The target is an NTP pyrophosphohydrolase MazG putative catalytic core domain-containing protein from Bacteroidota.

Target sequence: MEQKDFILREIEKIGLIISSIRQKLFGGKENLSLTIENKINDASGMLLEESDFNLNEFLSLNIEESNEYISTFKGFNNENIELLADCISQICMTDNSGGSKKYLEKALQLYELCNLKSKTYSLKRENKIVTLANDIRNKTTDNQTN

Starting antibody Fv, numbered sequentially along each chain: VH: QVQLQESGPGLVKPSETLSLTCTVSGFSIRNYWLHWVRQAPGKGLEWLGVIFPSGSTTYNTPFTSRLTISVDTSKNQFSLKLSSVTAADTAVYYCARAEGPSIDHWGQGTLVTVSS VL: EIVLTQSPDFQSVTPKEKVTITCRASQSIDEHLHWYQQKPDQSPKLLIKHASTLLSGIPSRFSGSGSGTDFTLTINSLEAEDAATYYCQQVYTSVRTFGQGTKLEIK

Structure prediction before any mutation:
Amino acid sequence: MEQKDFILREIEKIGLIISSIRQKLFGGKENLSLTIENKINDASGMLLEESDFNLNEFLSLNIEESNEYISTFKGFNNENIELLADCISQICMTDNSGGSKKYLEKALQLYELCNLKSKTYSLKRENKIVTLANDIRNKTTDNQTN
Amino acid sequence: QVQLQESGPGLVKPSETLSLTCTVSGFSIRNYWLHWVRQAPGKGLEWLGVIFPSGSTTYNTPFTSRLTISVDTSKNQFSLKLSSVTAADTAVYYCARAEGPSIDHWGQGTLVTVSS
Amino acid sequence: EIVLTQSPDFQSVTPKEKVTITCRASQSIDEHLHWYQQKPDQSPKLLIKHASTLLSGIPSRFSGSGSGTDFTLTINSLEAEDAATYYCQQVYTSVRTFGQGTKLEIK
């Protein structure tokens, strides 16, 4: 009973933090002077302060270590993992810099992790995956117009 | 008061298995990445491997056939086994805790000598 | 495997001097390099993570810089207690590697 209540509180907490990040970064007038790195640092500070999740370190991990890191946080259920992927993806859409590719690959990894954990099909998530994979591909070949 | 303490035999014969235990206090090992690092006398640090909360392990390439890292969550302990040891395995062995990718606490280290 | 090469291997230093230690990676590791201090007969201690982030409780005379392949640890105005061996470590791949170490001794 108390263990289950703790897990639900952690899930709610993470969901609220991610929603607050998205509202701060995208909920009003867009600040065109903020770089992708500034937005990632803001998001990382909010996550680290409230939940001990270190987004900057997470984004630096390889695939296996990324899955291990996020799995240690009980508040990261499928819904919150997908919300984090949405947030990272949204941050990277504000700039067409070559540095965003690694963050988009992390977001793609998180969507795919949701598929593994949910064992259910989501058309909405699949559309996000296809769109993101195409965006990543286009950033590697943006010298060509087709 | 996060603390880690290595324990085990200080002397191991060649060809046998080196076995060490790290006992921790002040935290639950189920939430942290747990490392083993060694240092031959007068030499540098050598990373051996890590065990994740999931039970998955990653070992340094030269040790993949000889090294086992395991966890006993009920005892708040994790362990190292290194098989088929030689004199080259004589070293101070450290256990360490990491929060994510960064090791933030180390044990005191224990010297293990491999000798006939 | 990512090899880290430190320079110098050894340096005899005078208190109050500025000391610079370098670490070069065999491939780009972005900013994913940590610096450790090991005093004689002690366990290592993390000083700097991700090339430039100083850990809480570490004196501000320590700083780190670099990205890609070339990294630097700087001690501004060395103190006697800084006599130690310093190691860089890459955390870019799951298989961690350390540099060979740089030993600082007081003249």
């Amino acid at each position: 009973m108390e263990q289950k209540d703790f897990i639900l509180r952690e899930i709610e907490k993470i969901g609220l933090i991610i929603s607050s990040i998205r509202q701060k970064l995208f909920g009003g007038k867009e600040n065109l002077s903020l770089t992708i790195e500034n937005k990632i640092n803001d998001a990382s500070g909010m996550l680290l302060e409230e939940s001990d999740f270190n987004l900057n370190e997470f984004l630096s991990l390889n695939i296996e270590e990324s899955n291990e890191y996020i799995s240690t946080f009980k508040g990261f259920n499928n819904e919150n993992i997908e919300l984090l992927a949405d947030c990272i993806s949204q941050i990277c859409m504000t700039d067409n810099s070559g540095g965003s590719k690694k963050y988009l690959e992390k977001a793609l990894q998180l969507y795919e992790l949701c598929n593994l954990k949910s064992k259910t099909y989501s058309l909405k998530r699949e559309n996000k995956i296809v769109t993101l994979a195409n965006d990543i591909r286009n950033k590697t070949t943006d010298n060509q117009t087709n | 008061q996060v603390q880690l303490q290595e324990s085990g035999p200080g002397l191991v014969k060649p060809s046998e298995t080196l076995s060490l235990t790290c006992t921790v206090s002040g935290f639950s090992i189920r939430n942290y990445w747990l490392h083993w690092v060694r240092q031959a006398p007068g030499k540098g640090l050598e990373w051996l491997g890590v065990i994740f909360p999931s039970g998955s392990t990653t070992y340094n390439t030269p040790f993949t056939s000889r090294l086992t890292i395991s966890v006993d969550t009920s005892k708040n302990q994790f362990s190292l086994k290194l098989s088929s040891v030689t004199a080259a395995d004589t070293a101070v062995y450290y256990c360490a805790r990491a929060e994510g990718p960064s090791i933030d606490h180390w044990g005191q280290g224990t010297l293990v000598t491999v000798s006939s | 495997e990512i090899v880290l090469t430190q320079s110098p291997d050894f340096q005899s230093v005078t208190p109050k001097e500025k000391v610079t230690i370098t670490c070069r990676a065999s491939q780009s590791i972005d900013e994913h390099l940590h610096w450790y201090q090991q005093k004689p007969d002690q366990s290592p201690k993390l000083l700097i993570k991700h090339a430039s982030t100083l850990l809480s409780g570490i004196p501000s005379r320590f700083s780190g810089s670099g990205s890609g392949t070339d990294f630097t640890l700087t001690i501004n105005s060395l103190e006697a207690e800084d006599a130690a061996t310093y190691y860089c470590q890459q955390v870019y791949t799951s298989v961690r590697t350390f540099g060979q170490g740089t030993k600082l001794e007081i003249k």

All structures and binding outcomes here are predictions, with no affinity measurements behind them.

The first design combined light-chain H32Y and Y92E. H32 had rested against target S60, while Y92 grazed target N62. Predicted binding was far weaker than for the starting parent, and the antibody could not be placed reliably. Added bulk or another negative charge near an acidic surface may have been responsible.

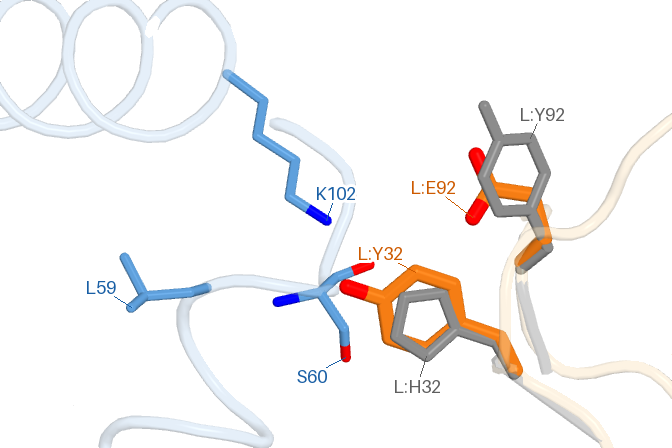
Light-chain H32Y and Y92E are overlaid on the parent's pose, with old side chains gray, new ones orange, and target L59, S60 and K102 blue. In every panel, a dashed line is a polar contact in that particular model; the discussion ignores those that don't recur across predictions.

Heavy-chain S102H and light-chain R96A replaced a serine hydrogen-bonded to target E57 and an arginine salt-bridged to target E65. This design greatly underperformed the parent in silico and gave no dependable complex. Alanine cannot pair with a carboxylate, which offered one plausible cause.

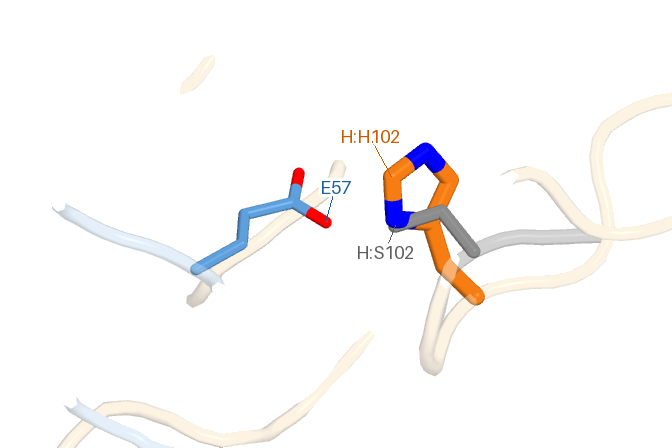
Heavy-chain S102H is overlaid on the parent's pose beside target E57.

Next came heavy-chain S56L and P101S. S56 had hydrogen-bonded to target E68, and P101 had lain against target E57 and L61. The result was a much poorer predicted binder, with no settled binding mode. Leucine may have been ill suited to the charged surface around position 56.

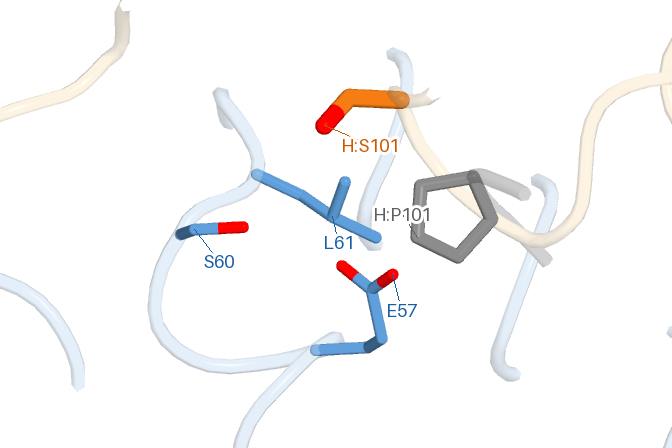
Heavy-chain P101S is shown with target E57, S60 and L61.

Heavy-chain S102A and light-chain D30N altered the partners of target E57 and K102, held by a hydrogen bond and a salt bridge respectively. Predicted binding was much weaker, and the model left the new contacts uncertain. Giving up a hydroxyl and a charge together may have been too costly.

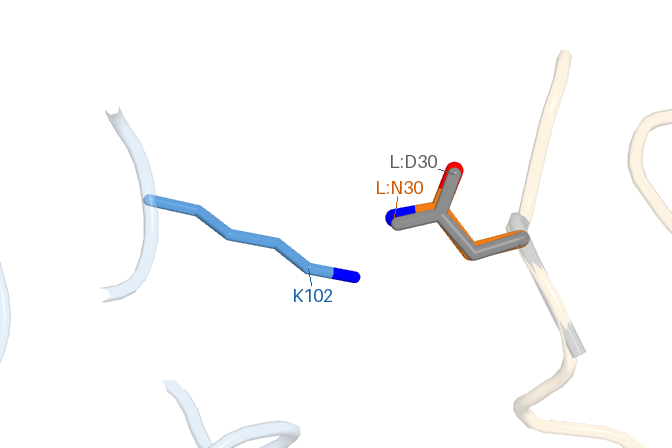
Light-chain D30N is overlaid on the parent's pose near target K102.

Heavy-chain S56T and light-chain S94A changed two serines, hydrogen-bonded to target E68 and N62 respectively. The design underperformed by a wide margin in silico. Without a trustworthy complex, no contacts could explain why such small substitutions mattered so much.

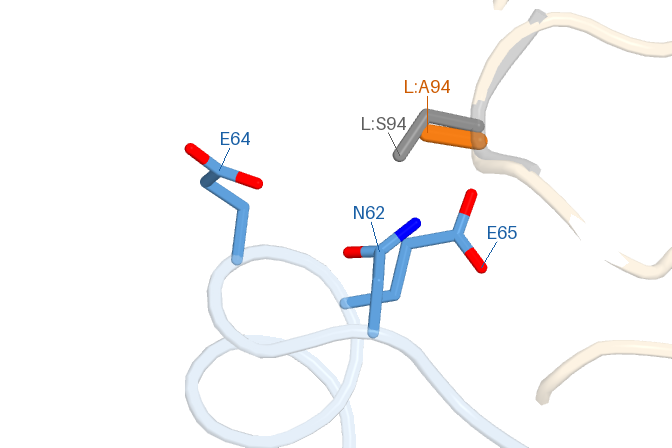
Light-chain S94A is overlaid on the parent's pose by target N62, E64 and E65.

Heavy-chain F52K replaced a ring lying against target E65 and E68, while light-chain S94T changed the serine bonded to target N62. This was a far poorer predicted binder, and its placement was unresolved. Perhaps the ring's fit against the glutamates' carbon atoms was worth more than an opposite charge, although the threonine could also have interfered.

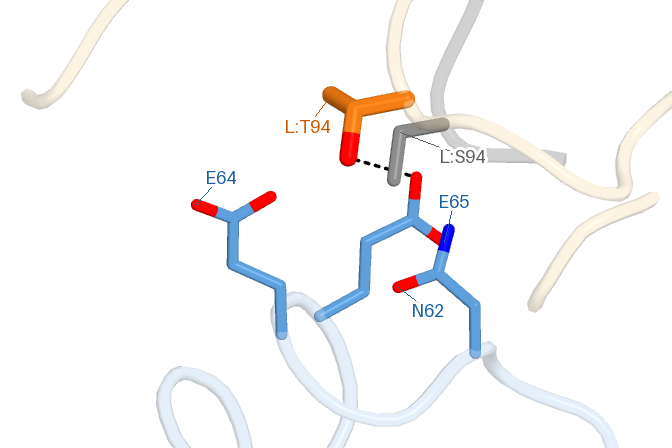
Light-chain S94T appears with target N62, E64 and E65.

Heavy-chain S56K and P101S revisited the serine bonded to target E68 and the proline against target E57 and L61. Predicted binding was stronger, and this design became the parent. K56 formed a salt bridge with target E64, and S101 hydrogen-bonded to target E57 through backbone and side chain. Light-chain H32 gained a bond to the target S60 backbone, and the light-chain Y92 backbone replaced S94 as the partner of target N62. Only position 56 distinguished this design from the S56L and P101S pair, so lysine was clearly preferred to leucine, probably because it complemented the acidic patch.

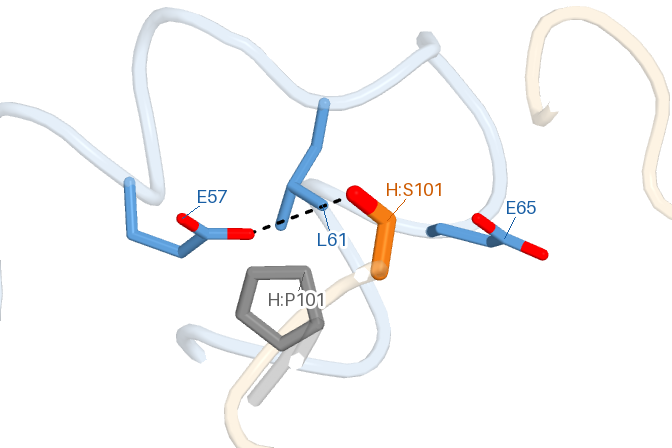
Heavy-chain P101S is drawn with target E57, L61 and E65.

On that background, heavy-chain F52N replaced the ring against target E65 and E68, and light-chain Y92W enlarged the residue whose backbone bonded to target N62. The pair severely underperformed in silico, yielding no reliable arrangement. Losing the phenylalanine was again a suspect, as was the bulk of tryptophan.

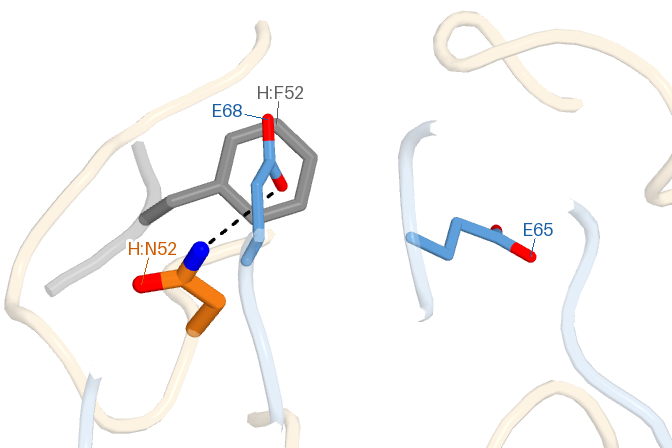
Heavy-chain F52N is shown beside target E65 and E68.

Heavy-chain I29K and N31V changed two CDR-H1 residues that had no consistent target contact. The design was a better predicted binder, and both mutations were carried forward. V31 nestled against target Y69, T72 and F73, whereas K29 only brushed target D52. Heavy-chain R30 also met D52, and the bond to target N62 passed back from light-chain Y92 to S94. A nonpolar valine on a largely aromatic patch was the likeliest benefit, though neither mutation was tested alone.

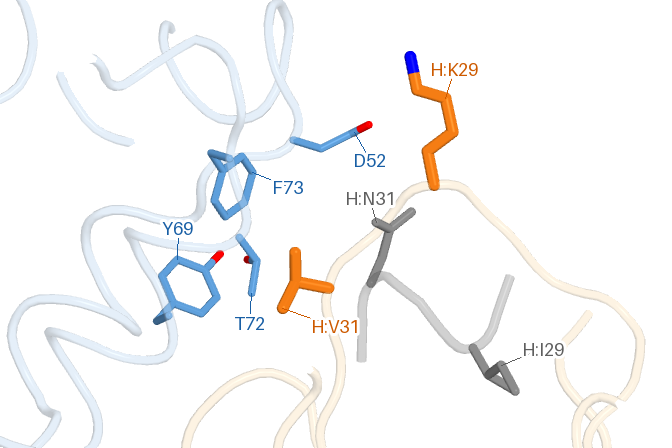
Heavy-chain N31V and I29K appear with target D52, Y69, T72 and F73.

Light-chain S94D and R96Q altered the serine bonded to target N62 and the arginine paired with target E65. Predicted binding became far weaker, with no credible complex. Adding a negative charge while removing a positive one probably disfavored this loop's approach to target E64 and E65.

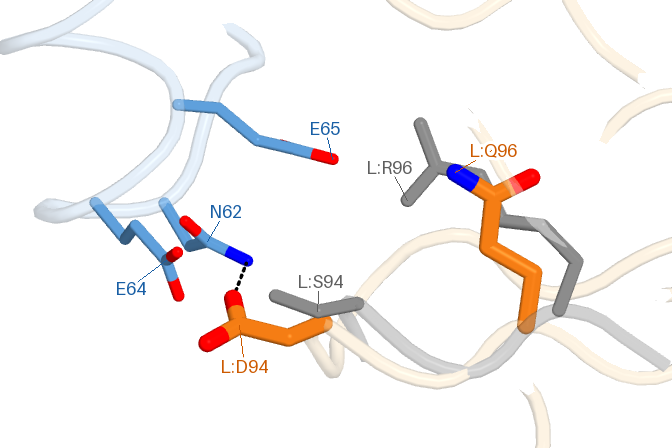
Light-chain S94D and R96Q are drawn with target N62, E64 and E65.

Heavy-chain W33L and K56R followed. W33 had covered target L61, E65 and Y69, and K56 had paired with target E64. The design underperformed the parent in silico. R56 bridged to both target E64 and E68, but L33 made no lasting contact, and neighboring CDR-H1 contacts thinned. The extra salt bridge apparently could not make up for the broad tryptophan surface.

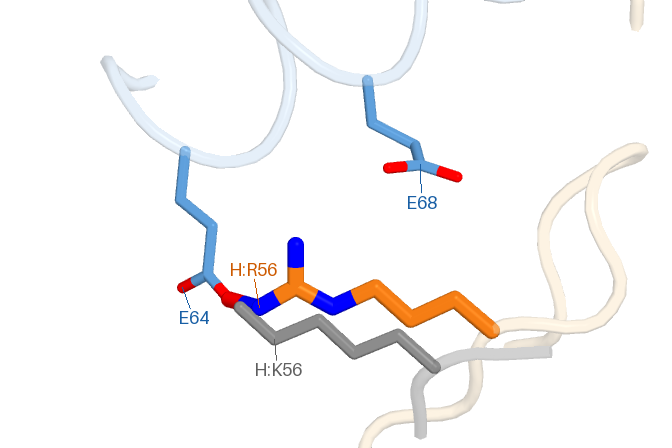
Heavy-chain K56R is shown with target E64 and E68.

In CDR-H3, heavy-chain E99D shortened a residue touching target N54, while S101I replaced a serine that by now only skimmed target E57, S60 and L61. Predicted binding was weaker. I101 met L61 and bonded to E57 through its backbone, but D99 made only glancing contacts, and heavy-chain V31 lost target Y69, T72 and F73. Gains in one loop seemed to come at another's expense.

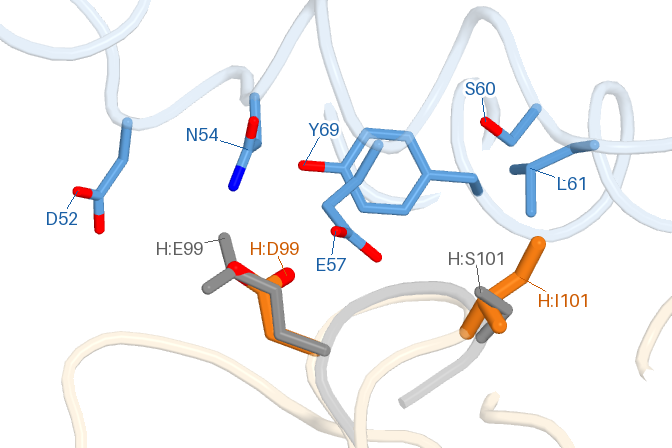
Heavy-chain S101I and E99D appear among target D52, N54, E57, S60, L61 and Y69.

Heavy-chain G100Q added a side chain where glycine had scarcely reached target E57 and L61, and light-chain K49F replaced a framework lysine salt-bridged to E57. A much poorer predicted binder resulted. Q100 leaned on E57, while F49 found no stable partner. Crowding that glutamate while removing its countercharge was a plausible cause.

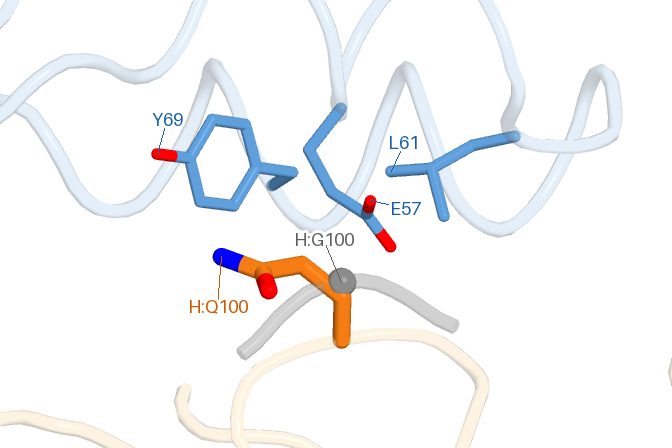
Heavy-chain G100Q is drawn near target E57, L61 and Y69.

Heavy-chain S101F enlarged the serine lightly touching target E57, S60 and L61, while light-chain H32A removed a ring that contacted S60 and bonded to its backbone. The design underperformed heavily in silico, and its orientation was uncertain. Crowding at 101 or a gap at 32 could have contributed.

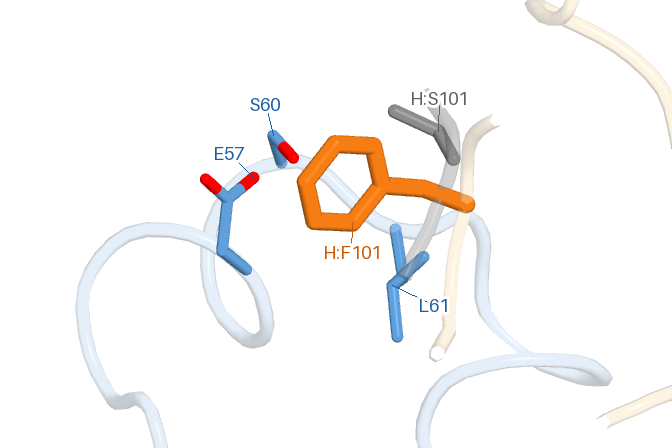
Heavy-chain S101F is shown with target E57, S60 and L61.

Light-chain H32Q and S94F changed the hydrogen-bond partners of the target S60 backbone and target N62. Predicted binding was much weaker than the parent's. Q32 kept the backbone bond, and F94 lay against target E64 and E65, but heavy-chain F52 lost E65 and light-chain H50 lost its bond to target E57. The new ring may have displaced its neighbors from the acidic surface.

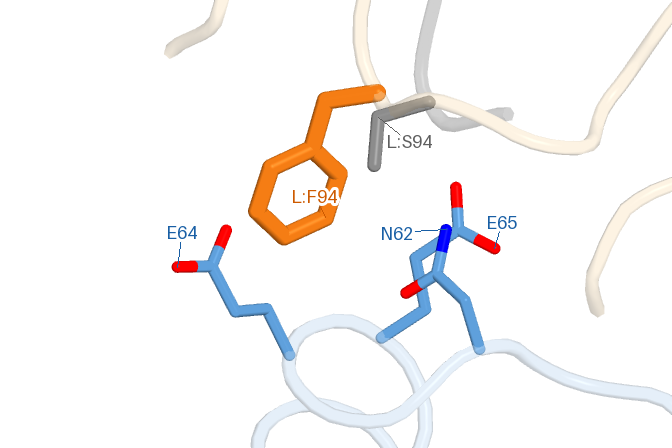
Light-chain S94F appears beside target N62, E64 and E65.

Heavy-chain G100F and light-chain H32K replaced the glycine grazing target E57 and L61 and the histidine engaging target S60. This design outperformed the parent in silico, and both mutations were kept. The antibody shifted, with F100 spanning target N54, E57, L61 and Y69, and K32 touching L61. Heavy-chain F52 and T58 gained contacts with target E64, although heavy-chain V31 left target T72 and F73, and light-chain D30 approached the like-charged target E105. Filling the space beside glycine plausibly outweighed these costs, but the two mutations' contributions could not be separated.

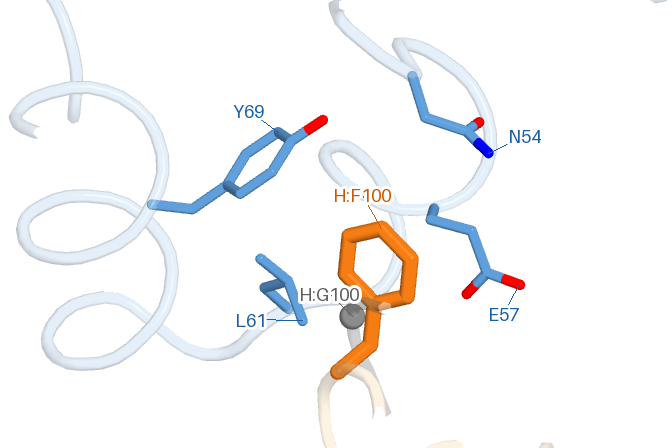
Heavy-chain G100F is drawn with target N54, E57, L61 and Y69.

That design was the best overall and a far better predicted binder than the start, with a confidently modelled interface. It carried heavy-chain I29K, N31V, S56K, G100F and P101S, plus light-chain H32K.

Final sequence: VH: QVQLQESGPGLVKPSETLSLTCTVSGFSKRVYWLHWVRQAPGKGLEWLGVIFPSGKTTYNTPFTSRLTISVDTSKNQFSLKLSSVTAADTAVYYCARAEFSSIDHWGQGTLVTVSS VL: EIVLTQSPDFQSVTPKEKVTITCRASQSIDEKLHWYQQKPDQSPKLLIKHASTLLSGIPSRFSGSGSGTDFTLTINSLEAEDAATYYCQQVYTSVRTFGQGTKLEIK

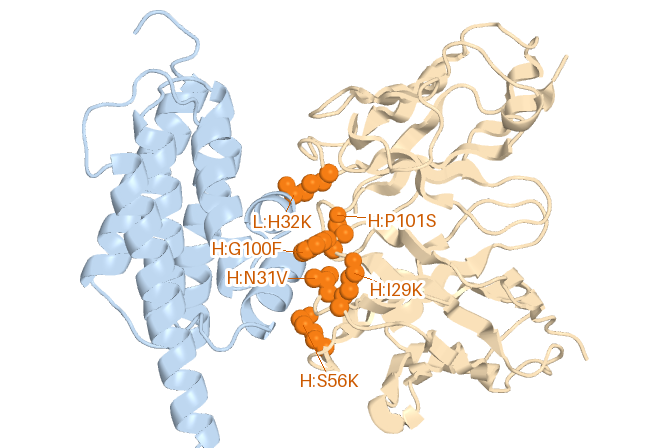
The whole final complex shows the target in pale blue, the binder in pale orange, and side chains differing from the start as orange spheres.

The predictions favored nonpolar contacts surrounded by well-placed positive charges. Aromatic heavy-chain W33 and F100, with the small nonpolar V31, covered the patch around target L61 and Y69, while the heavy-chain F52 ring lay along target E64 and E68. Basic side chains answered the target's acids: heavy-chain R30 paired with D52, heavy-chain K56 with E64, light-chain K49 with E57, and light-chain R96 with E64 and E65. The small polar heavy-chain S54 and T58 bonded to target E68 and E64, and the light-chain CDR-L3 backbone held target N62.

The predictions disfavored designs that removed the rings at heavy-chain 33 or 52, neutralized light-chain 49 or 96, put leucine at heavy-chain 56 or bulk at heavy-chain 101, or replaced heavy-chain S102 or light-chain S94. New acids in CDR-L3 also accompanied weaker predicted binding. Because the mutations came in pairs, most of these cautions remained inferences about individual positions.